The starting design was a nanobody directed at the acetyltransferase Pat of Roseovarius. The structures and binding changes described here are a computational model's predictions, not observations. Residues are numbered sequentially along each chain, not by an antibody scheme.

Target (possibly one domain of the protein): MRPDRSAIFGKNKTGPLPIAEKSARMRKQRQVDATSLMAFFSELSEQTLFSRFMIALPTVPPSIFERLCDVDGNRHVGIVALDSNGNLIAEARYIRDQDSETSAEFALSIAEGWRGIGLATSMMKEIETEAQKNGIETLWADVLAENASMLALARKLGYQISRNPHDPCCKLLRKRLSSVQEMKEAA

Starting nanobody: QVQLVESGGGLVQAGGSLRLSCAASGFTSRVWRMEWYRQAPGKEREGVASLLRDGHGTRYADSVKGRFTISRDNAKNTVYLQMNSLKPEDTAVYYCNVELKFGIFVLGDYWGQGTQVTVSA

This is the structural model for those sequences.
Amino acid sequence: MRPDRSAIFGKNKTGPLPIAEKSARMRKQRQVDATSLMAFFSELSEQTLFSRFMIALPTVPPSIFERLCDVDGNRHVGIVALDSNGNLIAEARYIRDQDSETSAEFALSIAEGWRGIGLATSMMKEIETEAQKNGIETLWADVLAENASMLALARKLGYQISRNPHDPCCKLLRKRLSSVQEMKEAA
Amino acid sequence: QVQLVESGGGLVQAGGSLRLSCAASGFTSRVWRMEWYRQAPGKEREGVASLLRDGHGTRYADSVKGRFTISRDNAKNTVYLQMNSLKPEDTAVYYCNVELKFGIFVLGDYWGQGTQVTVSA
Repeated sequence: MRPDRSAIFGKNKTGPLPIAEKSARMRKQRQVDATSLMAFFSELSEQTLFSRFMIALPTVPPSIFERLCDVDGNRHVGIVALDSNGNLIAEARYIRDQDSETSAEFALSIAEGWRGIGLATSMMKEIETEAQKNGIETLWADVLAENASMLALARKLGYQISRNPHDPCCKLLRKRLSSVQEMKEAA
Repeated sequence: QVQLVESGGGLVQAGGSLRLSCAASGFTSRVWRMEWYRQAPGKEREGVASLLRDGHGTRYADSVKGRFTISRDNAKNTVYLQMNSLKPEDTAVYYCNVELKFGIFVLGDYWGQGTQVTVSA
């Protein structure tokens, strides 16, 4: 490749192009985000998809996309992150447990080129805030034991990590969210 | 696709033991909840034992507590119900039920066809 920024152009055009500073903005997922979510998941590596869904599939099945899009702001809340062009580059969500009104399972995916900039931490804090607002007292996840990045994130965010007694390939992440009463006492 | 096959039922005298098996196949999802139910003639189906993967452990109906043990073998995708000190009132068709998940999404639950257990006095 021959750069057009040779000596004919100004000084800041003769070196390597600067790496664009990565910035992302977050918002709540909308039901109309289906096409953007499909595009996001279609660009993830198979390894990333396996870590997210714990199933070795080449693509996310259509029925799963329907569930990913079925957000209601209470039992199922999604947060999406967008780049400066409006492309979806991360998603995080919780789904309230079937058997408990105060417990929910969470999940998170970040495009490989957008890791390591604190995005995962920011998205999880927003998911925890939304869960708290909706009366969730416990967030949990079941993750692969070799998913070192998720385990590191969990430790950073104060999740308790334990062995899954019924599946040695997995770890259980669990965090008790501050109640409204606890938040008032800490203030 | 998803297939659950119970086995290990049969005729046994009171005080005896049986081990039921439920072999699960035909799925690419995770087994999340495993339960055993039973239905005696003329009665409604009732829960017997439950095992949840989310760390809650095991639960048993009062009528079988201390006599029955639910367990799993992940390598064989098999759920077991060890039944000891069997009584005539344990006579029933025993069904396994498993709940499957794809990521954090519950796909629903699936039933086996059942296996007969008969305990003679």

The nanobody's CDR3 laid F102, I104 and F105 against the target's helices and strands, while its K101 paired with target E105. From CDR1 and CDR2, R30 and R53 reached target D142, and R53 also met D167. Each candidate was compared with the template, the best design up to that point.

## Candidate 1: position 107

L107->Y replaced a CDR3 leucine that only grazed target I64 and R67. The mutation was predicted to be neutral and was not kept. The tyrosine lay against target L57, P61 and I64, but extra contact here apparently added little.

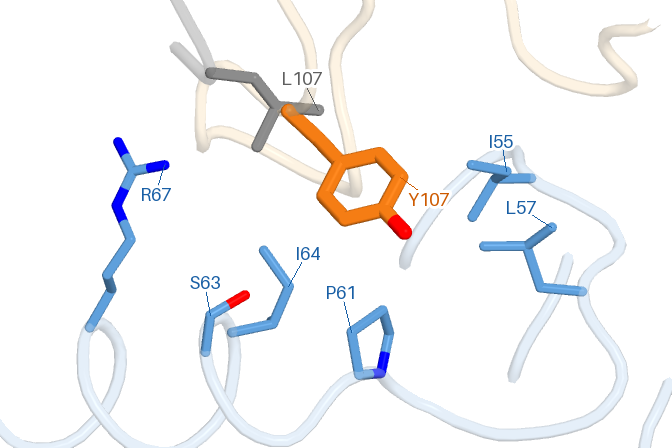
L107->Y near target L57, P61 and I64, with the old side chain gray, the new one orange and target residues blue. Dashes in these pictures mark polar contacts in a single prediction; only those that persist from model to model count as bonds in the text.

## Candidate 2: all three loops

In S29->T + L52->R + E99->S + F105->V, the first three residues had brushed target I55, H166 and Q98, respectively, while F105 rested on I64, R67, L68, H76 and I95. The predicted effect was positive, and this became the template. Binder R52 formed a salt bridge with target D99, as did R30 with target E105. T29 settled on target I55, V105 retained R67 and L68, and S99 had no lasting partner. The added charge pairing may have helped, though no mutation could be credited alone.

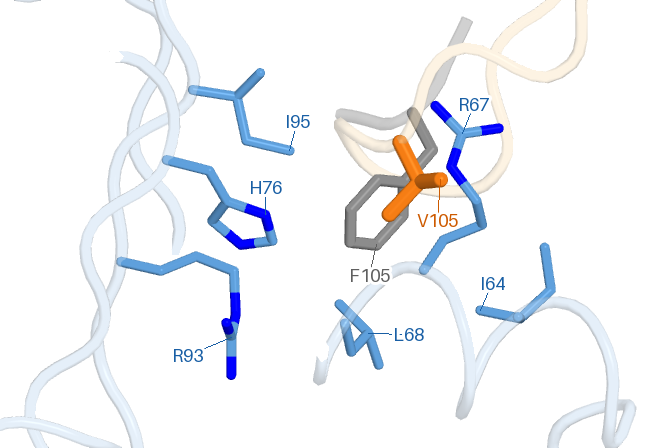
F105->V beside target I64, R67, L68 and I95.

## Candidate 3: a serine and three leucines

T29->S + D54->L + F102->L + I104->L altered contacts with target I55 (T29), W140 and R174 (D54), a hydrophobic patch (F102) and the strand surface (I104). The calculation disfavored the set. L104 kept the same neighbors, but L102 held only target I55 and I64, giving up F53, L57 and P61, and L54 lost the hydrogen bond to R174. These losses may have outweighed new polar contacts, including S29's with target D167.

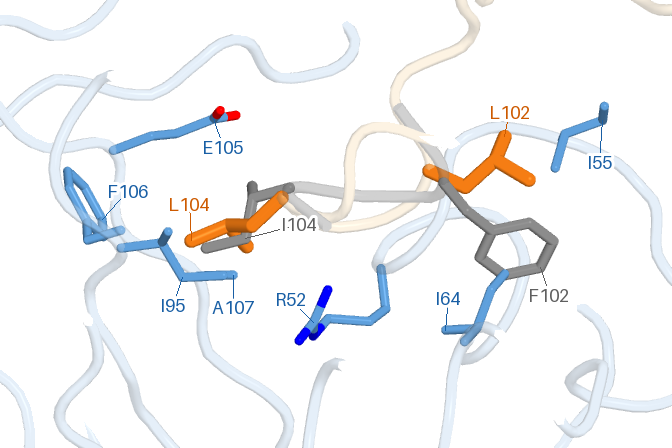
I104->L + F102->L with target I55, I64, I95 and F106.

## Candidate 4: CDR2 and CDR3

L51->I + R53->F + K101->R + G103->P changed the leucine on target H166, the arginine paired with D142 and D167, the lysine paired with E105, and a glycine near target R52 and F53. A large loss was predicted, with no reliable binding arrangement. Phenylalanine cannot replace arginine's salt bridges and proline restricts the backbone, so either could have contributed.

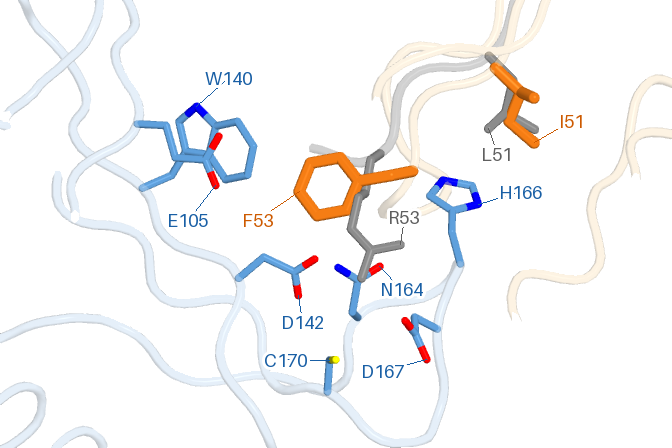
R53->F + L51->I laid onto the template's pose, near target D142, H166 and D167.

## Candidate 5: position 105

V105->E put a charge where valine touched target R67 and L68. The calculation registered no clear change, and the template stood. The glutamate preserved both contacts and formed a salt bridge with target R52, whose benefit was perhaps offset by the cost of stripping water from the charges.

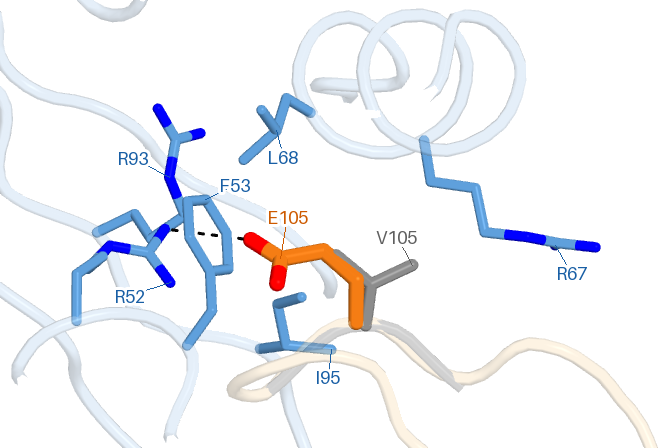
V105->E among target R52, R67 and L68.

## Candidate 6: arginines and hydrophobic residues

R52->S + R53->S + I104->F + V105->I replaced the arginines paired with target D99, D142 and D167, along with the residues on the strands and on R67 and L68. The combination was predicted to be strongly deleterious and could not be placed with confidence. Lost charge pairing and extra bulk at binder position 104 were both plausible causes.

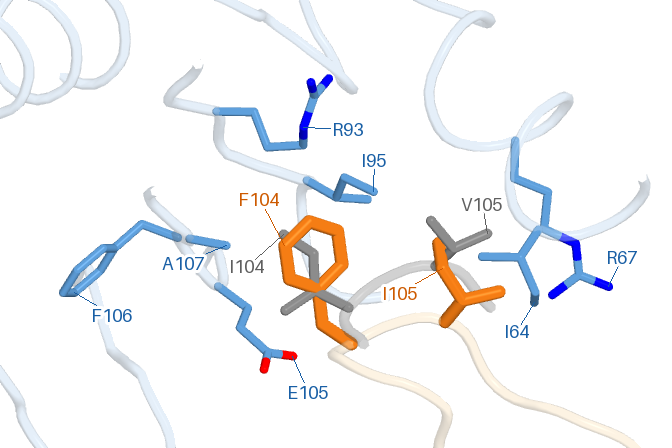
I104->F + V105->I near target R67, R93, I95 and F106.

## Candidate 7: larger side chains

D54->W + F102->Y + G103->F + L107->R involved an aspartate against target W140 and R174, the phenylalanine in the hydrophobic patch, and two residues making little contact. The calculation strongly disfavored it and settled on no dependable complex. Every side chain grew, so crowding was possible, but its source could not be isolated.

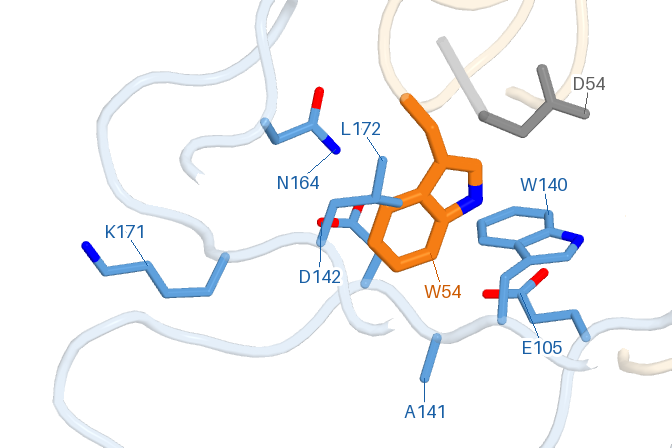
D54->W laid onto the template's pose, near target W140, D142 and L172.

## Candidate 8: position 29

T29->A shortened a CDR1 residue resting on target I55. A gain was predicted, and the alanine was carried forward. It scarcely reached I55, so the contacts did not explain the improvement.

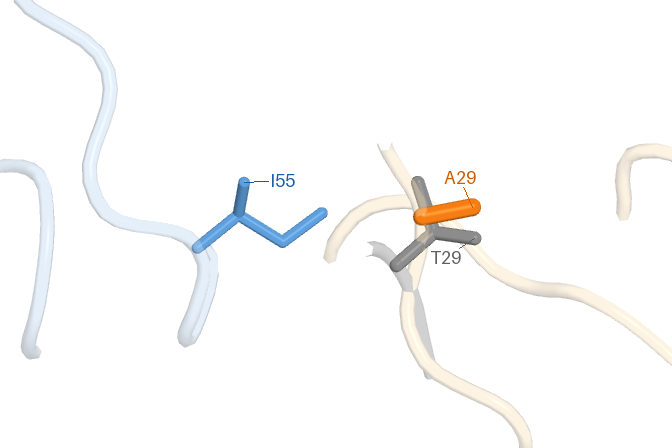
T29->A beside target I55.

## Candidate 9: position 51

L51->T exchanged the CDR2 leucine on target H166 for a smaller, polar residue. The calculation favored it, making it the new template. T51 only skimmed H166, while its surroundings shifted: binder W32 packed against target W140, D54 moved from W140 to L172, R53 lost its bridge to D142, and binder R52 came near the like-charged R174. The smaller residue may have let the loops settle more comfortably.

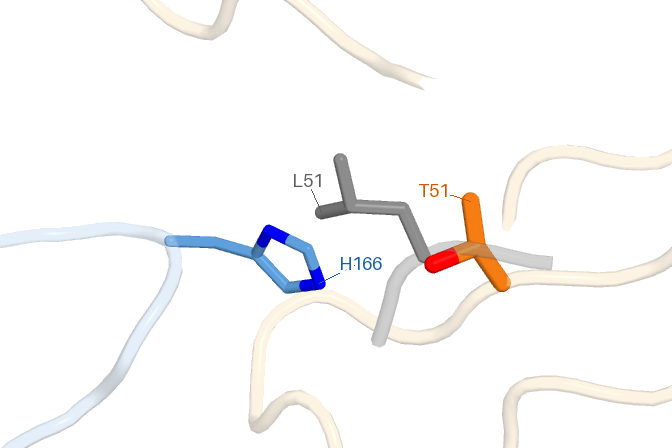
L51->T beside target H166.

## Candidate 10: position 104

I104->Y replaced the isoleucine seated on target R93, I95, E105, F106 and A107. The predicted effect was strongly negative. The tyrosine hydrogen-bonded to target R52 and R93 and reached L68, but left F106, and the binder's D54, R72 and N74 lost their contacts with L172, H166 and D167. The ring probably fitted only by displacing the nanobody.

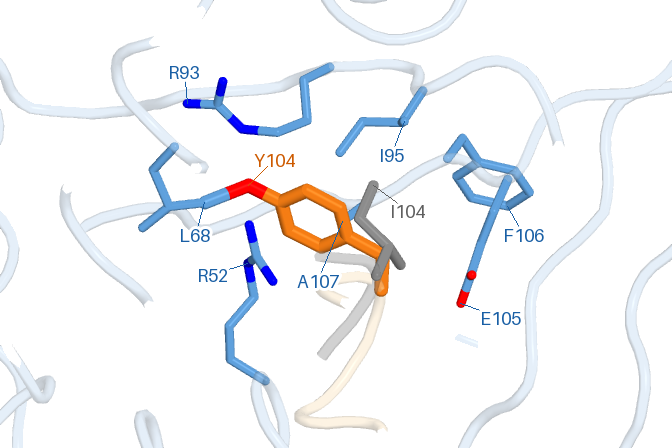
I104->Y among target R52, R93, I95 and F106.

## Candidate 11: changes in charge

T28->V + R52->Q + F102->D + V105->D affected residues on target L57, D99, the hydrophobic patch, and R67 and L68, respectively. The result was a large predicted loss, without a trustworthy docked structure. Removing a salt bridge and putting a carboxylate into a nonpolar patch were both likely liabilities.

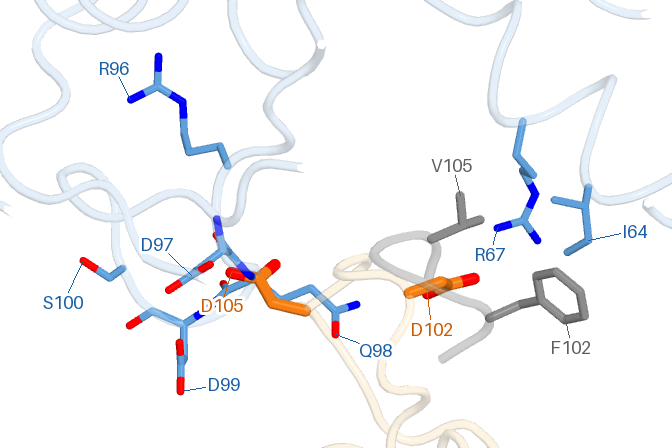
F102->D + V105->D laid onto the template's pose, with target I64, R67 and D99.

## Candidate 12: position 30

R30->S removed an arginine that lay along target M54 and I55 and paired with D142 and D167. This was predicted to be deleterious. Serine hardly touched M54 and I55, and although binder R53 regained D142, N74 lost its hydrogen bond to D167. Arginine's length and charge both seemed useful here.

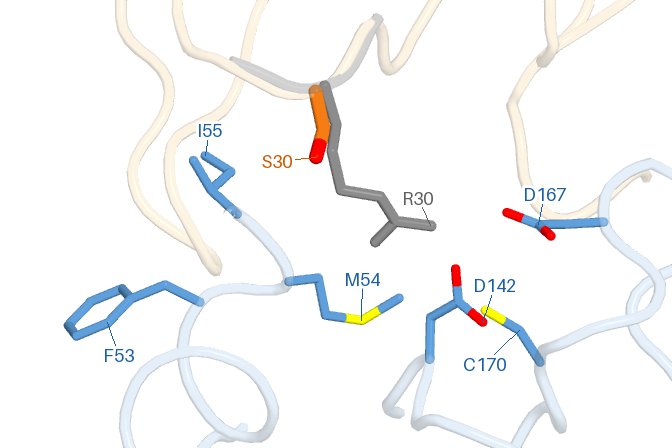
R30->S near target M54, I55, D142 and D167.

## Candidate 13: CDR1 and CDR3

A29->S + F102->L + V105->Y + L107->S changed two lightly engaged residues, together with F102 in its patch and V105 on target R67 and L68. The calculation heavily disfavored the candidate and left its placement uncertain. Shrinking one hydrophobic anchor while enlarging another may have spoiled the fit of CDR3.

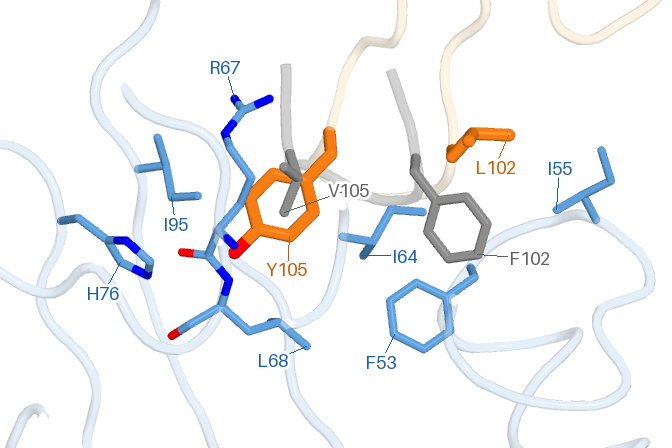
V105->Y + F102->L near target F53, I64, R67 and L68.

## Candidate 14: position 52

R52->S changed only the binder arginine that paired with target D99 and lay near R174. The predicted loss was large. Serine merely brushed target H166, and the binder's D54 and N74 lost their contacts with L172 and D167. The salt bridge apparently outweighed any repulsion from R174 and may have helped position CDR2.

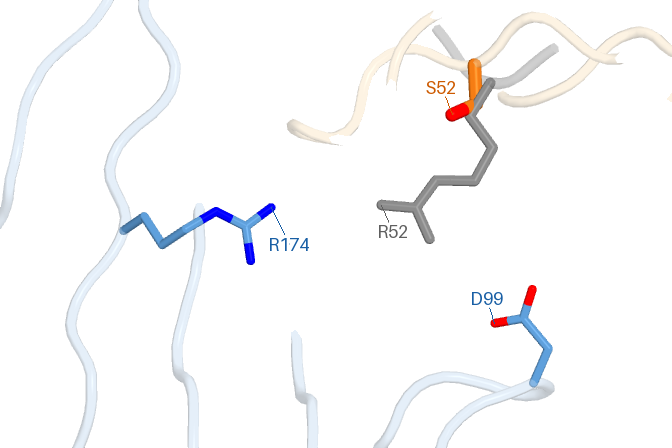
Binder R52->S with target D99 and R174.

## Candidate 15: position 103

G103->H added a side chain where glycine sat lightly against target R52 and F53. The predicted effect was negative, even though histidine hydrogen-bonded to target R52 and packed against F53 and A107. The loop may depend on glycine's small size or backbone freedom.

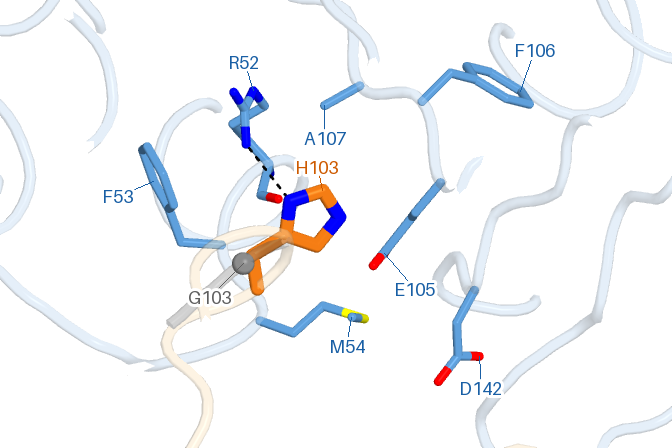
G103->H among target R52, F53 and A107.

## Candidate 16: position 104 again

I104->K introduced a charge in place of the isoleucine on target R93, I95, E105, F106 and A107. It was predicted to be strongly deleterious, and no convincing complex emerged. Despite the nearby glutamate, this site appeared to suit a compact nonpolar side chain.

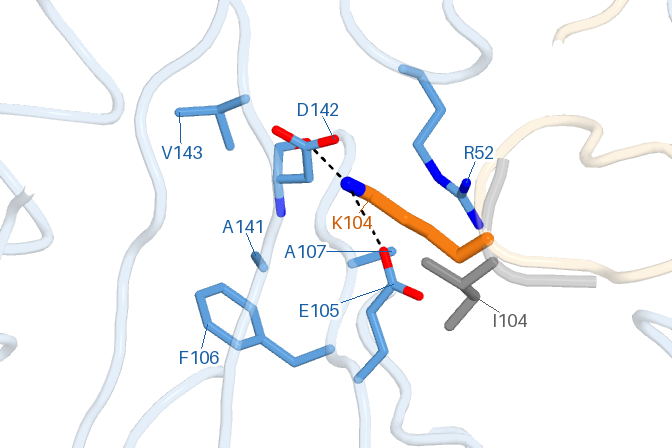
I104->K near target R52, E105, F106 and A107.

## Candidate 17: across the interface

R30->T + T51->I + R52->S + I104->V altered the arginines paired with target D142, D167 and D99, the threonine near H166, and the isoleucine on the strands. The calculation strongly disfavored the set, giving no reliable pose. R52->S had been costly alone and could account for this, leaving the valine's effect unknown.

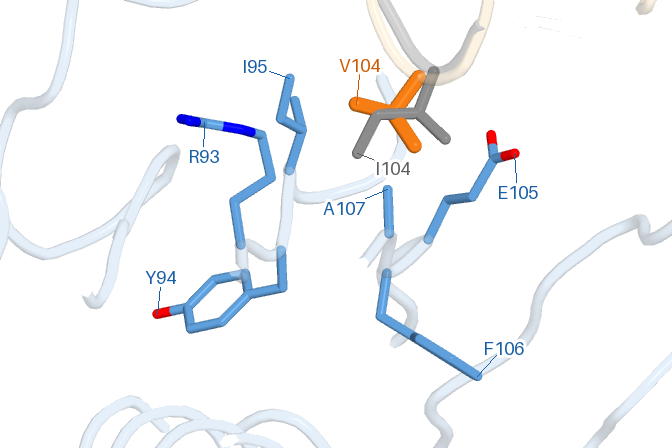
I104->V over target R93, I95, F106 and A107.

## Candidate 18: CDR2 and the CDR3 tip

T51->I + R52->S + F102->L + V105->Y changed residues facing target H166, D99, the hydrophobic patch, and R67 and L68. A large loss was predicted, with the binding arrangement unresolved. Both R52->S and the F102->L + V105->Y pair had appeared in strongly disfavored candidates, so the cause could not be apportioned.

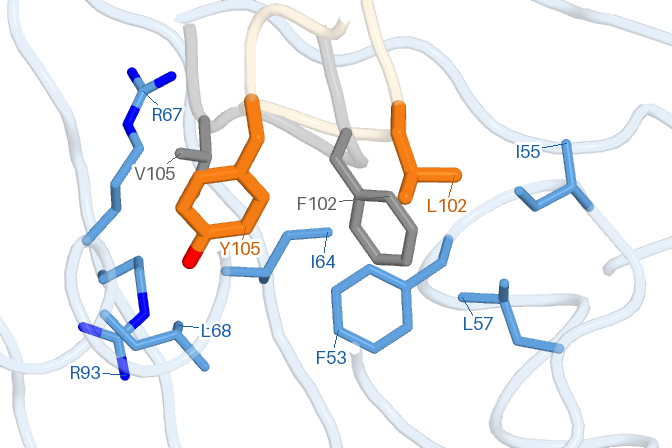
F102->L + V105->Y near target F53, L57, I64 and L68.

## The resulting design

Candidate 9 was the best overall, differing from the start by S29->A + L51->T + L52->R + E99->S + F105->V. Its predicted gain over the start was large, and its modelled interface was moderately confident.

Final nanobody: QVQLVESGGGLVQAGGSLRLSCAASGFTARVWRMEWYRQAPGKEREGVASTRRDGHGTRYADSVKGRFTISRDNAKNTVYLQMNSLKPEDTAVYYCNVSLKFGIVVLGDYWGQGTQVTVSA

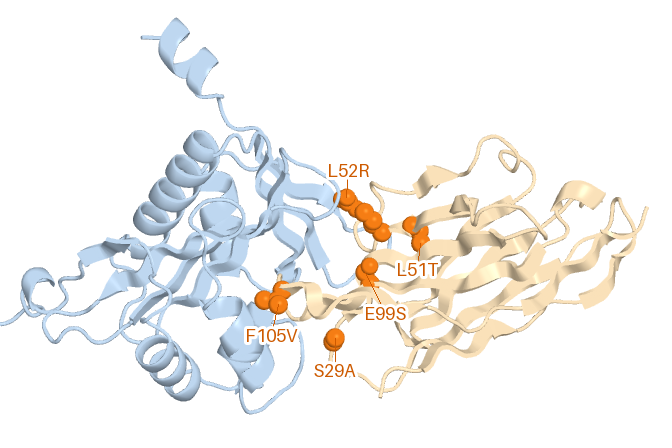
The final complex, with the target pale blue, the binder pale orange and side chains differing from the start as orange spheres.

The predictions favored a hydrophobic CDR3 supported by positive charges. Binder I104 suited the strand surface around target I95 and F106, where tyrosine and lysine were strongly disfavored. F102 covered target F53, I55, L57, P61 and I64, and every candidate replacing it lost ground, though it was never changed alone. Glycine was preferred between these anchors, while position 105 accepted valine or glutamate, and 107 leucine or tyrosine.

Among the charges, the calculation favored binder R52 against target D99 and R30 against D142 and D167, with serine a poor substitute for either. Binder R53, D54 and K101 paired with target D167, R174 and E105, but were not tested singly. Small residues were favored at binder positions 29 and 51. The changes to avoid were shortening the arginines at 30 and 52 and adding bulk at 103 or 104, even when that bulk brought new hydrogen bonds.